The target was 5-hydroxyisourate hydrolase from bacteria.

Target sequence: MATLTSHTLNGTDGTHAGEIPVTLTNLTTSTVTFTAQMDEGGRLSENIDAKDIDPDAMYELVFDTAGYWAARNMPAAVTQIALRFAMTDPEGAYHMPVILNPNSYSMWTSR

Starting binder sequence: SIEITLNPENFDDRSELYQMAAHRILNLLQEFGKGEEIRFEFKNVESEEEEREIREKLQQILEEARKQQ

Every structure and binding effect described here was predicted by computation, not measured.

## Trial 1: positions 11, 12, 20 and 27

Predicted engagement of the target by the F11I, D12W, M20N, N27Q variant waned sharply, and no reliable bound pose emerged. In the starting binder, Phe11 lay against target Leu9, Asp12 formed a salt bridge with target Arg43, and Asn27 hydrogen-bonded to target Ser104. Binder Met20 sat among the target's Leu9, Gly11, Gly14 and Ile99. Removing the charge pair and putting an amide on that nonpolar patch were both plausible costs. The starting design remained the parent sequence, on which the next mutations were made.

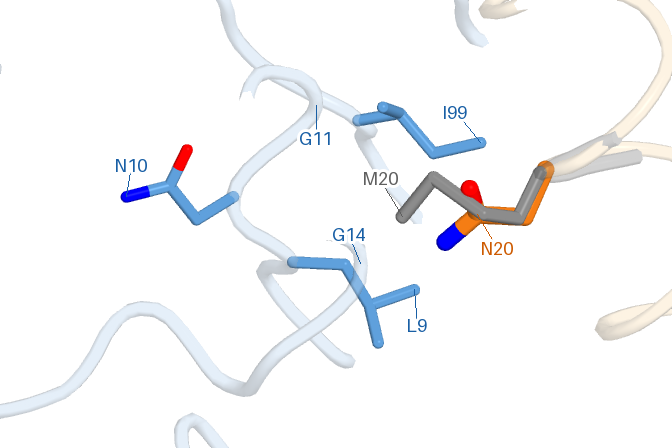
M20N overlaid on the parent's pose near target Leu9, Gly11, Gly14 and Ile99, with the old side chain gray, the new one orange and target residues blue. In every panel, a dashed line is a polar contact in that particular model; the description keeps to bonds found in a majority of the models.

## Trial 2: positions 10, 16, 20 and 24

With N10G, E16R, M20R and R24H, predicted binding went down steeply. Binder Glu16, in the first helix, had hydrogen-bonded to target His7 and rested against Leu9 and Trp108. Binder Asn10 had bonded to the backbone of target Gly14, and binder Arg24 had touched target Asp13. The variant could not be placed confidently, perhaps because two new arginines faced a largely nonpolar surface.

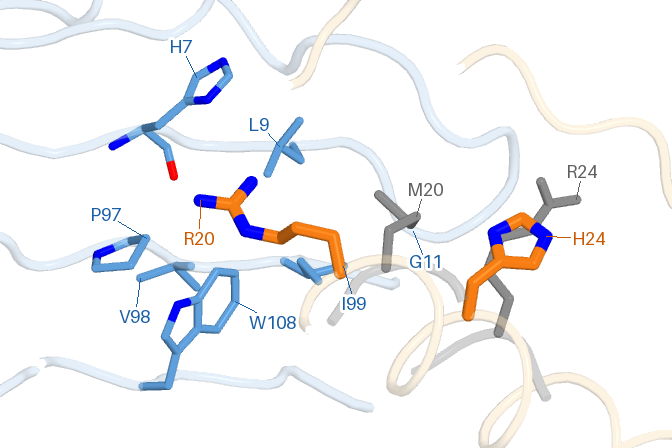
M20R and R24H overlaid on the parent's pose, with target Leu9, Gly11, Ile99 and Trp108.

## Trial 3: positions 12, 16, 23 and 24

The D12S, E16S, H23Y, R24K variant's engagement was expected to fade greatly, and its position on the target was uncertain. Binder His23 had fitted against target Ile99, Asn101, Tyr105 and Ser106, hydrogen-bonding to Asn101 and Ser106. Tyrosine may have been too large there, although the loss of two interface acids could also have explained the result.

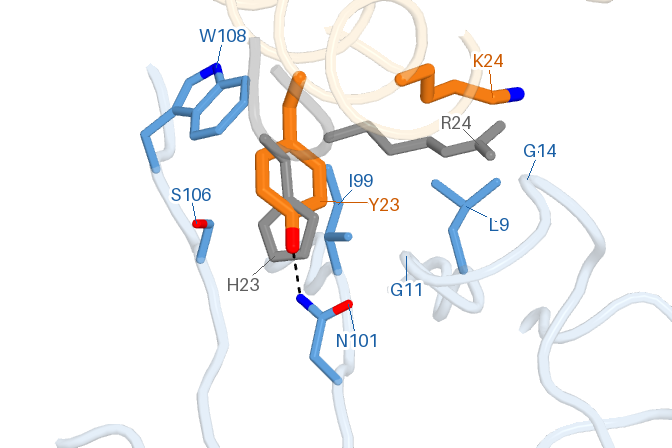
H23Y and R24K beside target Gly11, Ile99, Asn101 and Ser106.

## Trial 4: positions 12 and 16

For D12E with E16D, the computed call was much weaker binding than the parent sequence, with no dependable pose. Both mutations preserved charge, but the acid facing target Arg43 grew by one methylene and the acid facing target His7 shrank by one. This suggested that reach and geometry mattered at one or both positions, and that negative charge alone was insufficient.

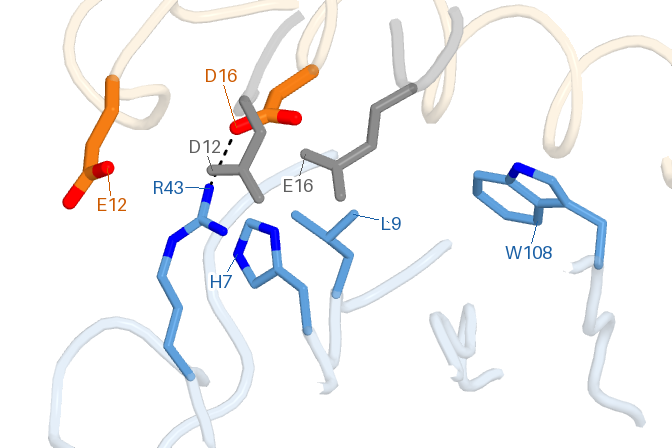
E16D and D12E with target His7, Leu9, Arg43 and Trp108.

## Trial 5: positions 12, 16, 19 and 24

According to the structural model, D12S, E16R, Q19N and R24N greatly decreased binding. The mutations removed the acid paired with target Arg43, reversed the charge beside target His7, and shortened the side chains that had met target Trp108 and Asp13. No trustworthy complex remained to show which loss mattered most.

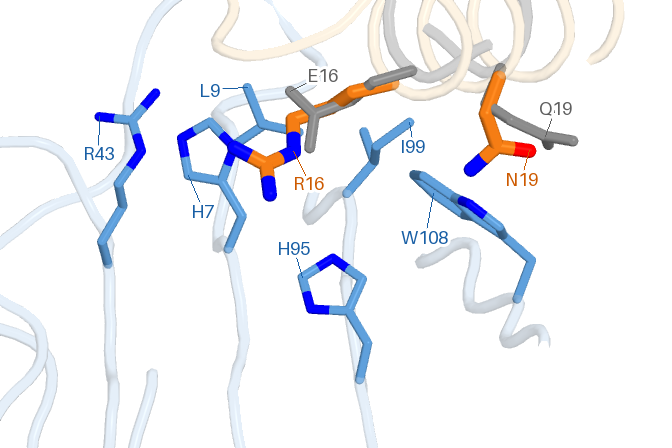
E16R and Q19N overlaid on the parent's pose near target His7, Leu9 and Trp108.

## Trial 6: positions 10, 12, 16 and 27

Modelled engagement by the N10R, D12G, E16L, N27A variant dropped far below that of the parent sequence, leaving no clear pose. All four original residues had made polar contacts, with target Gly14, Arg43, His7 and Ser104 respectively. Glycine, leucine and alanine offered no side-chain hydrogen bonds, and the new arginine may have been unwelcome near target Arg43.

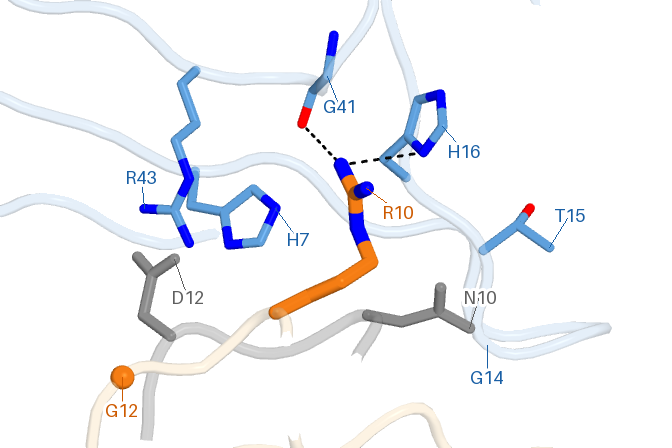
N10R and D12G with target Gly14, Thr15, His16 and Arg43.

## Trial 7: positions 10, 11, 16 and 19

With N10Q, F11R, E16L and Q19N, computed binding fell heavily and the binder found no convincing placement. Keeping binder Asp12 was therefore not enough. A charged group replaced the ring on target Leu9, and leucine could not reproduce the glutamate's hydrogen bond to target His7. Either change could have contributed.

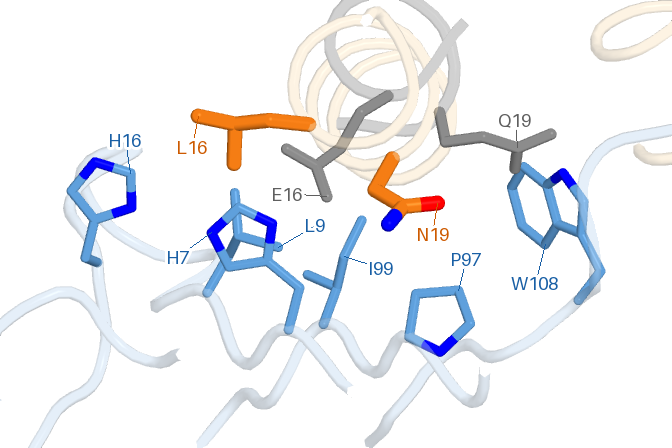
E16L and Q19N beside target His7, Leu9 and Trp108.

## Trial 8: positions 10, 19, 23 and 41

The N10Y, Q19H, H23N, E41K variant's engagement was predicted to intensify. In the binder's loop, Tyr10 exchanged the hydrogen bond to target Gly14 for packing against Thr15 and His16. Binder His19 kept the contact with target Trp108, while Lys41, on the binder's second strand, made no lasting contact.

Binder Asn23 gave up the histidine's contacts with target Tyr105 and Ser106, retained Ile99 and the bond to Asn101, and added a bond to the Gly11 backbone. A compact amide, able to donate and accept hydrogen bonds, seemed well suited to bridging these groups. Binder Ser15 also gained a bond to target Trp108, and binder Asn27 switched from target Ser104 to Asn101. No mutation could be credited alone, and all four entered the parent sequence.

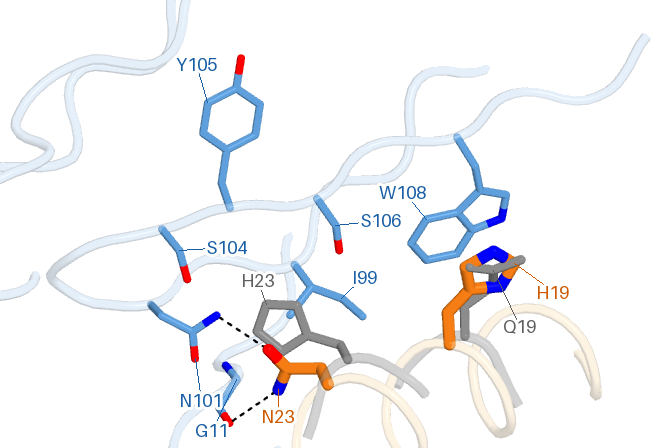
H23N and Q19H with target Gly11, Ile99, Asn101 and Trp108.

## Trial 9: positions 12, 16, 19 and 20

For D12T, E16W, H19I and M20S, the prediction was binding far weaker than that of the new parent sequence, without a settled pose. The acids facing target Arg43 and His7 were both gone. Serine was probably also too small and polar to replace the methionine lying across target Leu9 and Ile99.

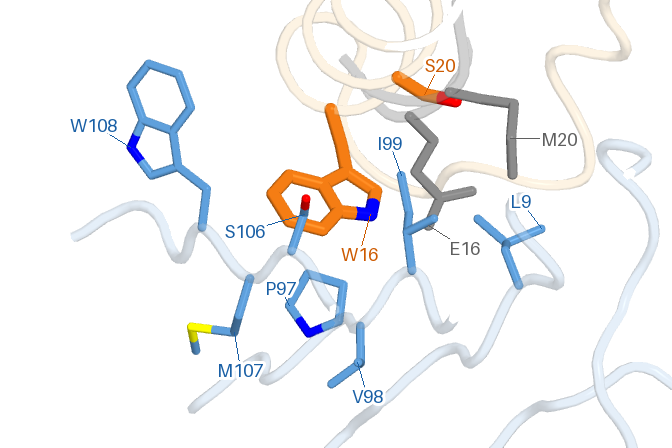
E16W and M20S near target Leu9, Pro97, Ile99 and Trp108.

## Trial 10: positions 10, 12, 16 and 24

In the structural model, Y10F, D12E, E16F and R24Y reduced binding severely and left the pose unresolved. Binder Arg24 had lain against target Thr12 and Asp13, where its positive charge may have complemented the aspartate. Tyrosine lacked that charge, but its effect could not be separated from those of the other mutations, including the loss of the acid facing target His7.

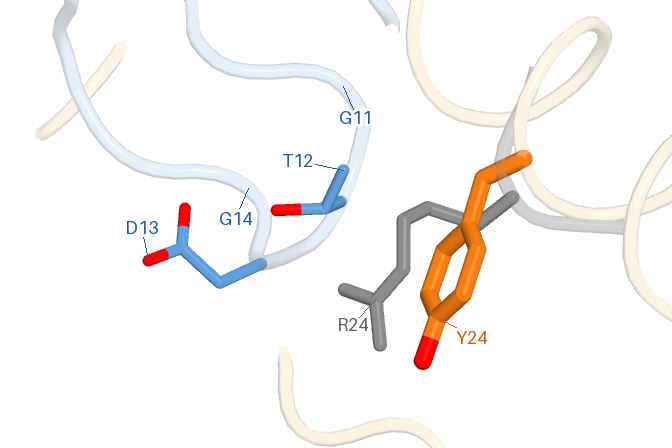
R24Y overlaid on the parent's pose beside target Gly11, Thr12, Asp13 and Gly14.

## Trial 11: positions 10, 11, 12 and 23

Predicted engagement by the Y10L, F11R, D12Y, N23T variant waned greatly. Binder Leu10 touched target His16 but no longer Thr15, and binder Arg11 and Glu16 both lacked the earlier contacts with target Leu9. Binder Tyr12 reached target Leu9 and bonded to the Gly14 backbone, at the expense of the Arg43 salt bridge. Binder Thr23 rested on target Gly11 and Ile99 without either of the asparagine's hydrogen bonds. The new contacts apparently did not repay the lost ones.

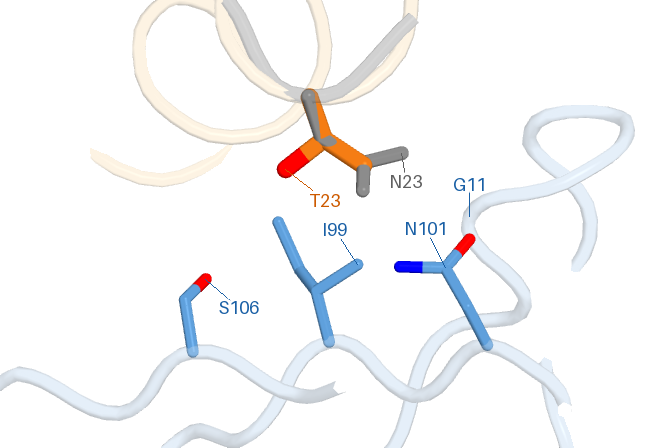
N23T with target Gly11, Ile99, Asn101 and Ser106.

## Trial 12: positions 11 and 28

With F11M and L28A, predicted binding went up. Binder Met11 kept the phenylalanine's contact with target Leu9 and also reached Gly14, while neighbouring binder Asp12 gained a hydrogen bond to target His7. A flexible nonpolar chain may have let the loop settle more closely. Binder position 28 had no persistent target contact before or after, though an indirect effect through the helix remained possible. Both mutations were carried forward.

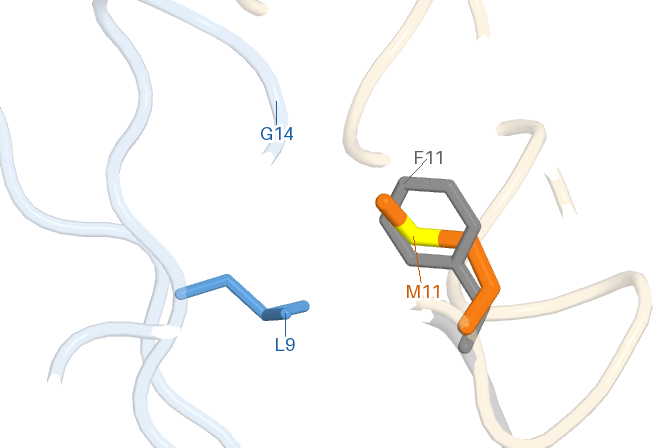
F11M beside target Leu9 and Gly14.

## Trial 13: positions 7, 13, 15 and 42

The N7D, D13S, S15E, F42L variant's engagement was expected to strengthen. Of these binder positions, only 15 touched the target consistently: serine had hydrogen-bonded to target Trp108, whereas the longer glutamate bonded to Ser110. Binder Asp12 also gained packing against target His7. The added reach may have helped, but so might changes in the binder's own loop or strand. All four mutations joined the parent sequence.

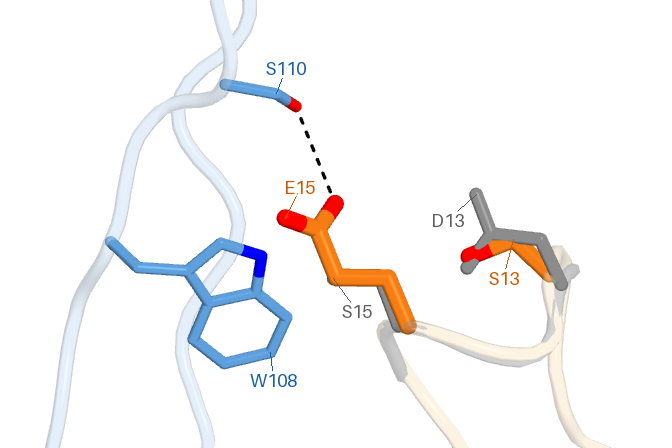
S15E and D13S with target Trp108 and Ser110.

## Trial 14: positions 9 and 23

For E9A with N23S, the computed call was weaker binding than the parent sequence. Binder position 9 had no regular target partner in either form. Binder Ser23 still touched target Ile99 but lost the hydrogen bonds to Gly11 and Asn101. Binder Asn27 lost its own bonds to the same two residues, and binder Arg24 left target Thr12. Serine was probably too short to sustain this network.

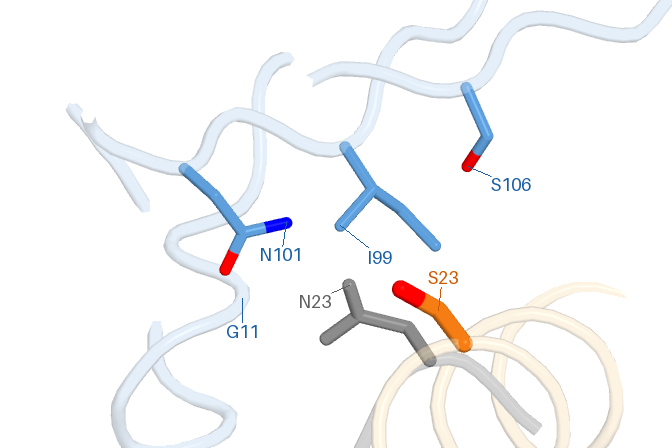
N23S near target Gly11, Ile99, Asn101 and Ser106.

## Trial 15: positions 15, 16, 23 and 27

According to the model, E15D, E16R, N23W and N27S decreased binding drastically, and no credible pose was found. Each replaced residue had supplied hydrogen bonds, collectively to target Ser110, His7, Gly11 and Asn101. Crowding by tryptophan and charge reversal at binder position 16 were reasonable suspects, though neither was tested alone.

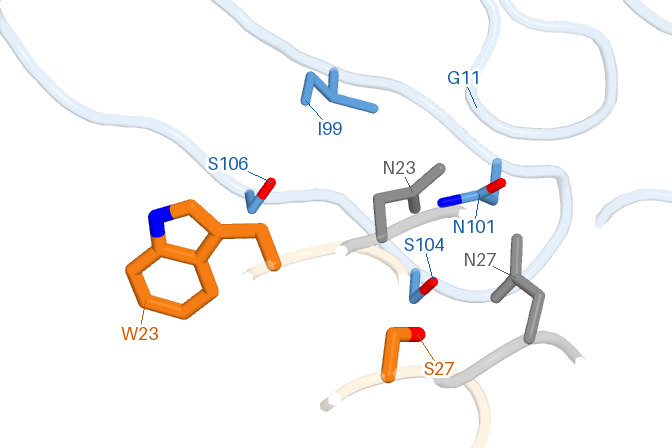
N23W and N27S with target Gly11, Ile99, Asn101 and Ser104.

## Trial 16: positions 11, 12, 15 and 19

Computed engagement by the M11S, D12S, E15R, H19F variant declined steeply. Binder Ser11 lost target Leu9 and only grazed Arg43. Binder Ser12 hydrogen-bonded to target His7 and Arg43 but could not form a salt bridge. Binder Arg15 merely brushed target Trp108, Thr109 and Ser110, while binder Phe19 stayed against Trp108. Neutral hydrogen bonds seemed unable to offset the combined loss of nonpolar packing, the charge pair and the Ser110 bond.

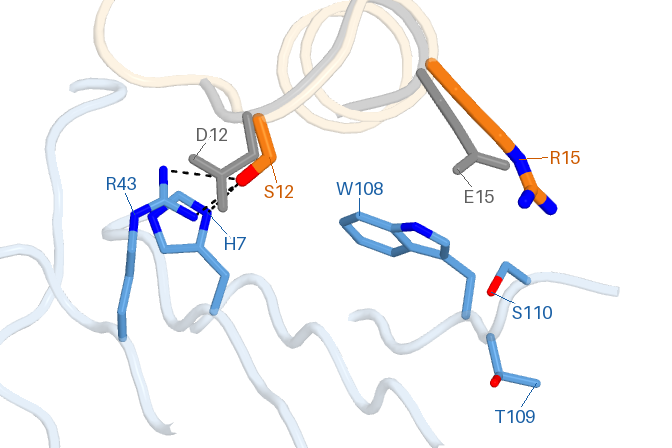
D12S and E15R beside target His7, Arg43, Trp108 and Ser110.

## Trial 17: positions 10, 11, 23 and 32

With Y10F, M11F, N23D and F32Y, modelled binding went down. The two new phenylalanines kept their predecessors' packing partners, and binder Tyr32 made no sustained contact. Binder Asp23 held on to target Ile99 and Asn101 but lost the Gly11 backbone bond, plausibly because a carboxylate lacks the amide's donor. Contacts also disappeared between binder Asp12, Arg24 and Asn27 and target His7, Thr12 and Gly11 respectively, although the hydrogen bond to His7 survived.

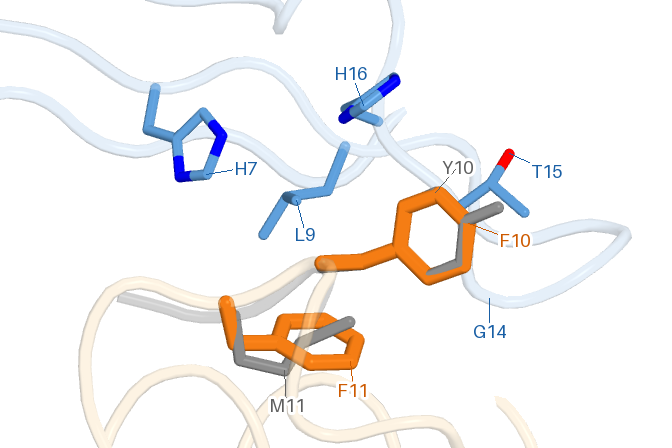
Y10F and M11F with target Leu9, Gly14, Thr15 and His16.

## Trial 18: positions 16 and 23

The E16Y, N23T variant's engagement was predicted to fade sharply. Binder Tyr16 lay against target His7, Leu9, Pro97 and Trp108, but hydrogen-bonded to His95 instead of His7. Binder Asp12 also lost its hold on target His7, and binder Thr23 again offered packing without hydrogen bonds. The broader aromatic contact apparently failed to compensate for disrupting both polar networks.

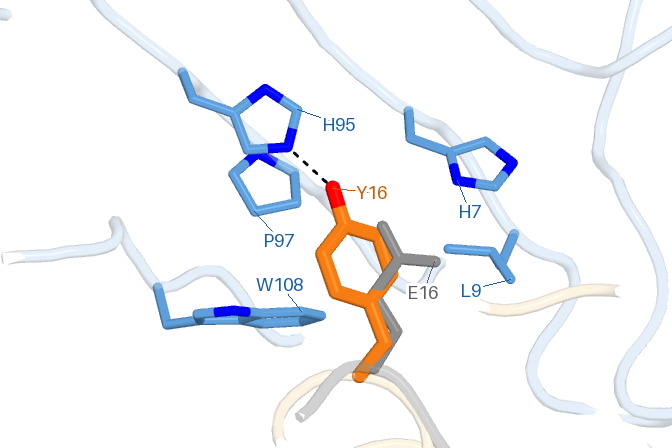
E16Y among target His7, Leu9, His95, Pro97 and Trp108.

## Trial 19: positions 12, 20, 23 and 27

For D12G, M20L, N23Y and N27R, the prediction was far weaker binding than the parent sequence, with no reliable placement. Glycine removed the acid serving target His7 and Arg43, and branched leucine replaced the methionine over target Leu9 and Ile99. Bulky residues also replaced both amides bonded to target Gly11 and Asn101, so the damage may have spanned the interface.

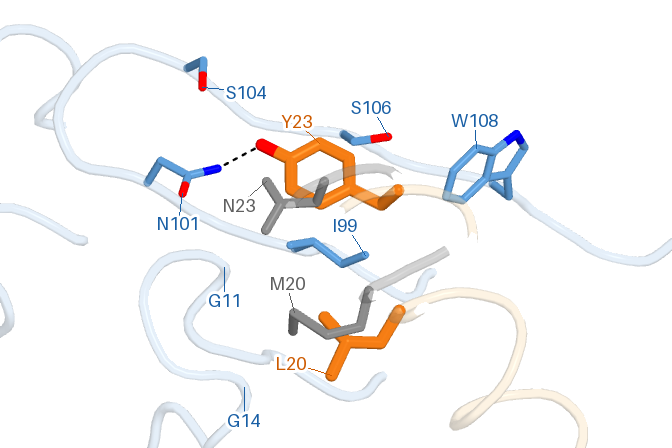
N23Y and M20L near target Gly11, Gly14, Ile99 and Asn101.

## The final design and what the target favored

The best design came from trial 13 and was predicted to bind far better than the start. It carried N7D, N10Y, F11M, D13S, S15E, Q19H, H23N, L28A, E41K and F42L.

Final binder sequence: SIEITLDPEYMDSREELYHMAANRILNALQEFGKGEEIRFKLKNVESEEEEREIREKLQQILEEARKQQ

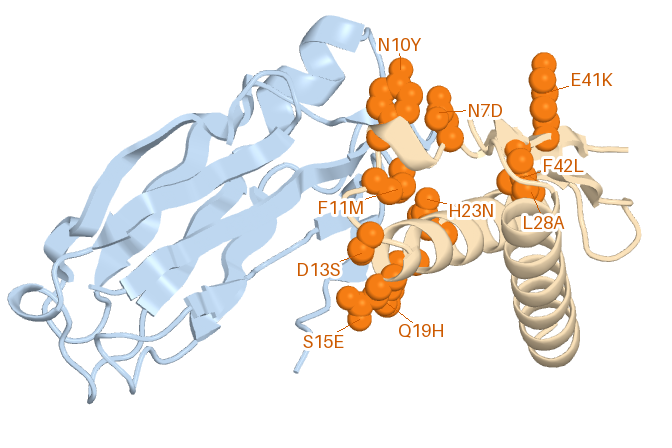
The final complex, with the target pale blue, the binder pale orange and side chains that differ from the start shown as orange spheres.

The predictions favored two acids of particular lengths: binder Asp12, meeting target Arg43 and His7, and binder Glu16, bonding to His7 while lying against Leu9 and Trp108. Every variant that changed either fared far worse, although none changed just one residue. Further along the helix, they favored small amides at binder positions 23 and 27, each linking the target's Gly11 backbone to Asn101.

Between these polar sites, the preferred binder placed flexible, nonpolar Met11 and Met20 on target Leu9, with Met20 also covering Gly11, Gly14 and Ile99. Around them, binder Tyr10 offered a ring to target Thr15 and His16, binder His19 met target Trp108, binder Glu15 reached target Ser110, and binder Arg24 lay along target Thr12 and Asp13.

The predictions argued against combinations that removed or resized the acids at binder positions 12 and 16, put polar or charged groups at 11 or 20, or replaced Asn23 with a small hydroxyl-bearing residue, an acid or a large aromatic. They favored added packing only where the salt bridge and both hydrogen-bond networks survived.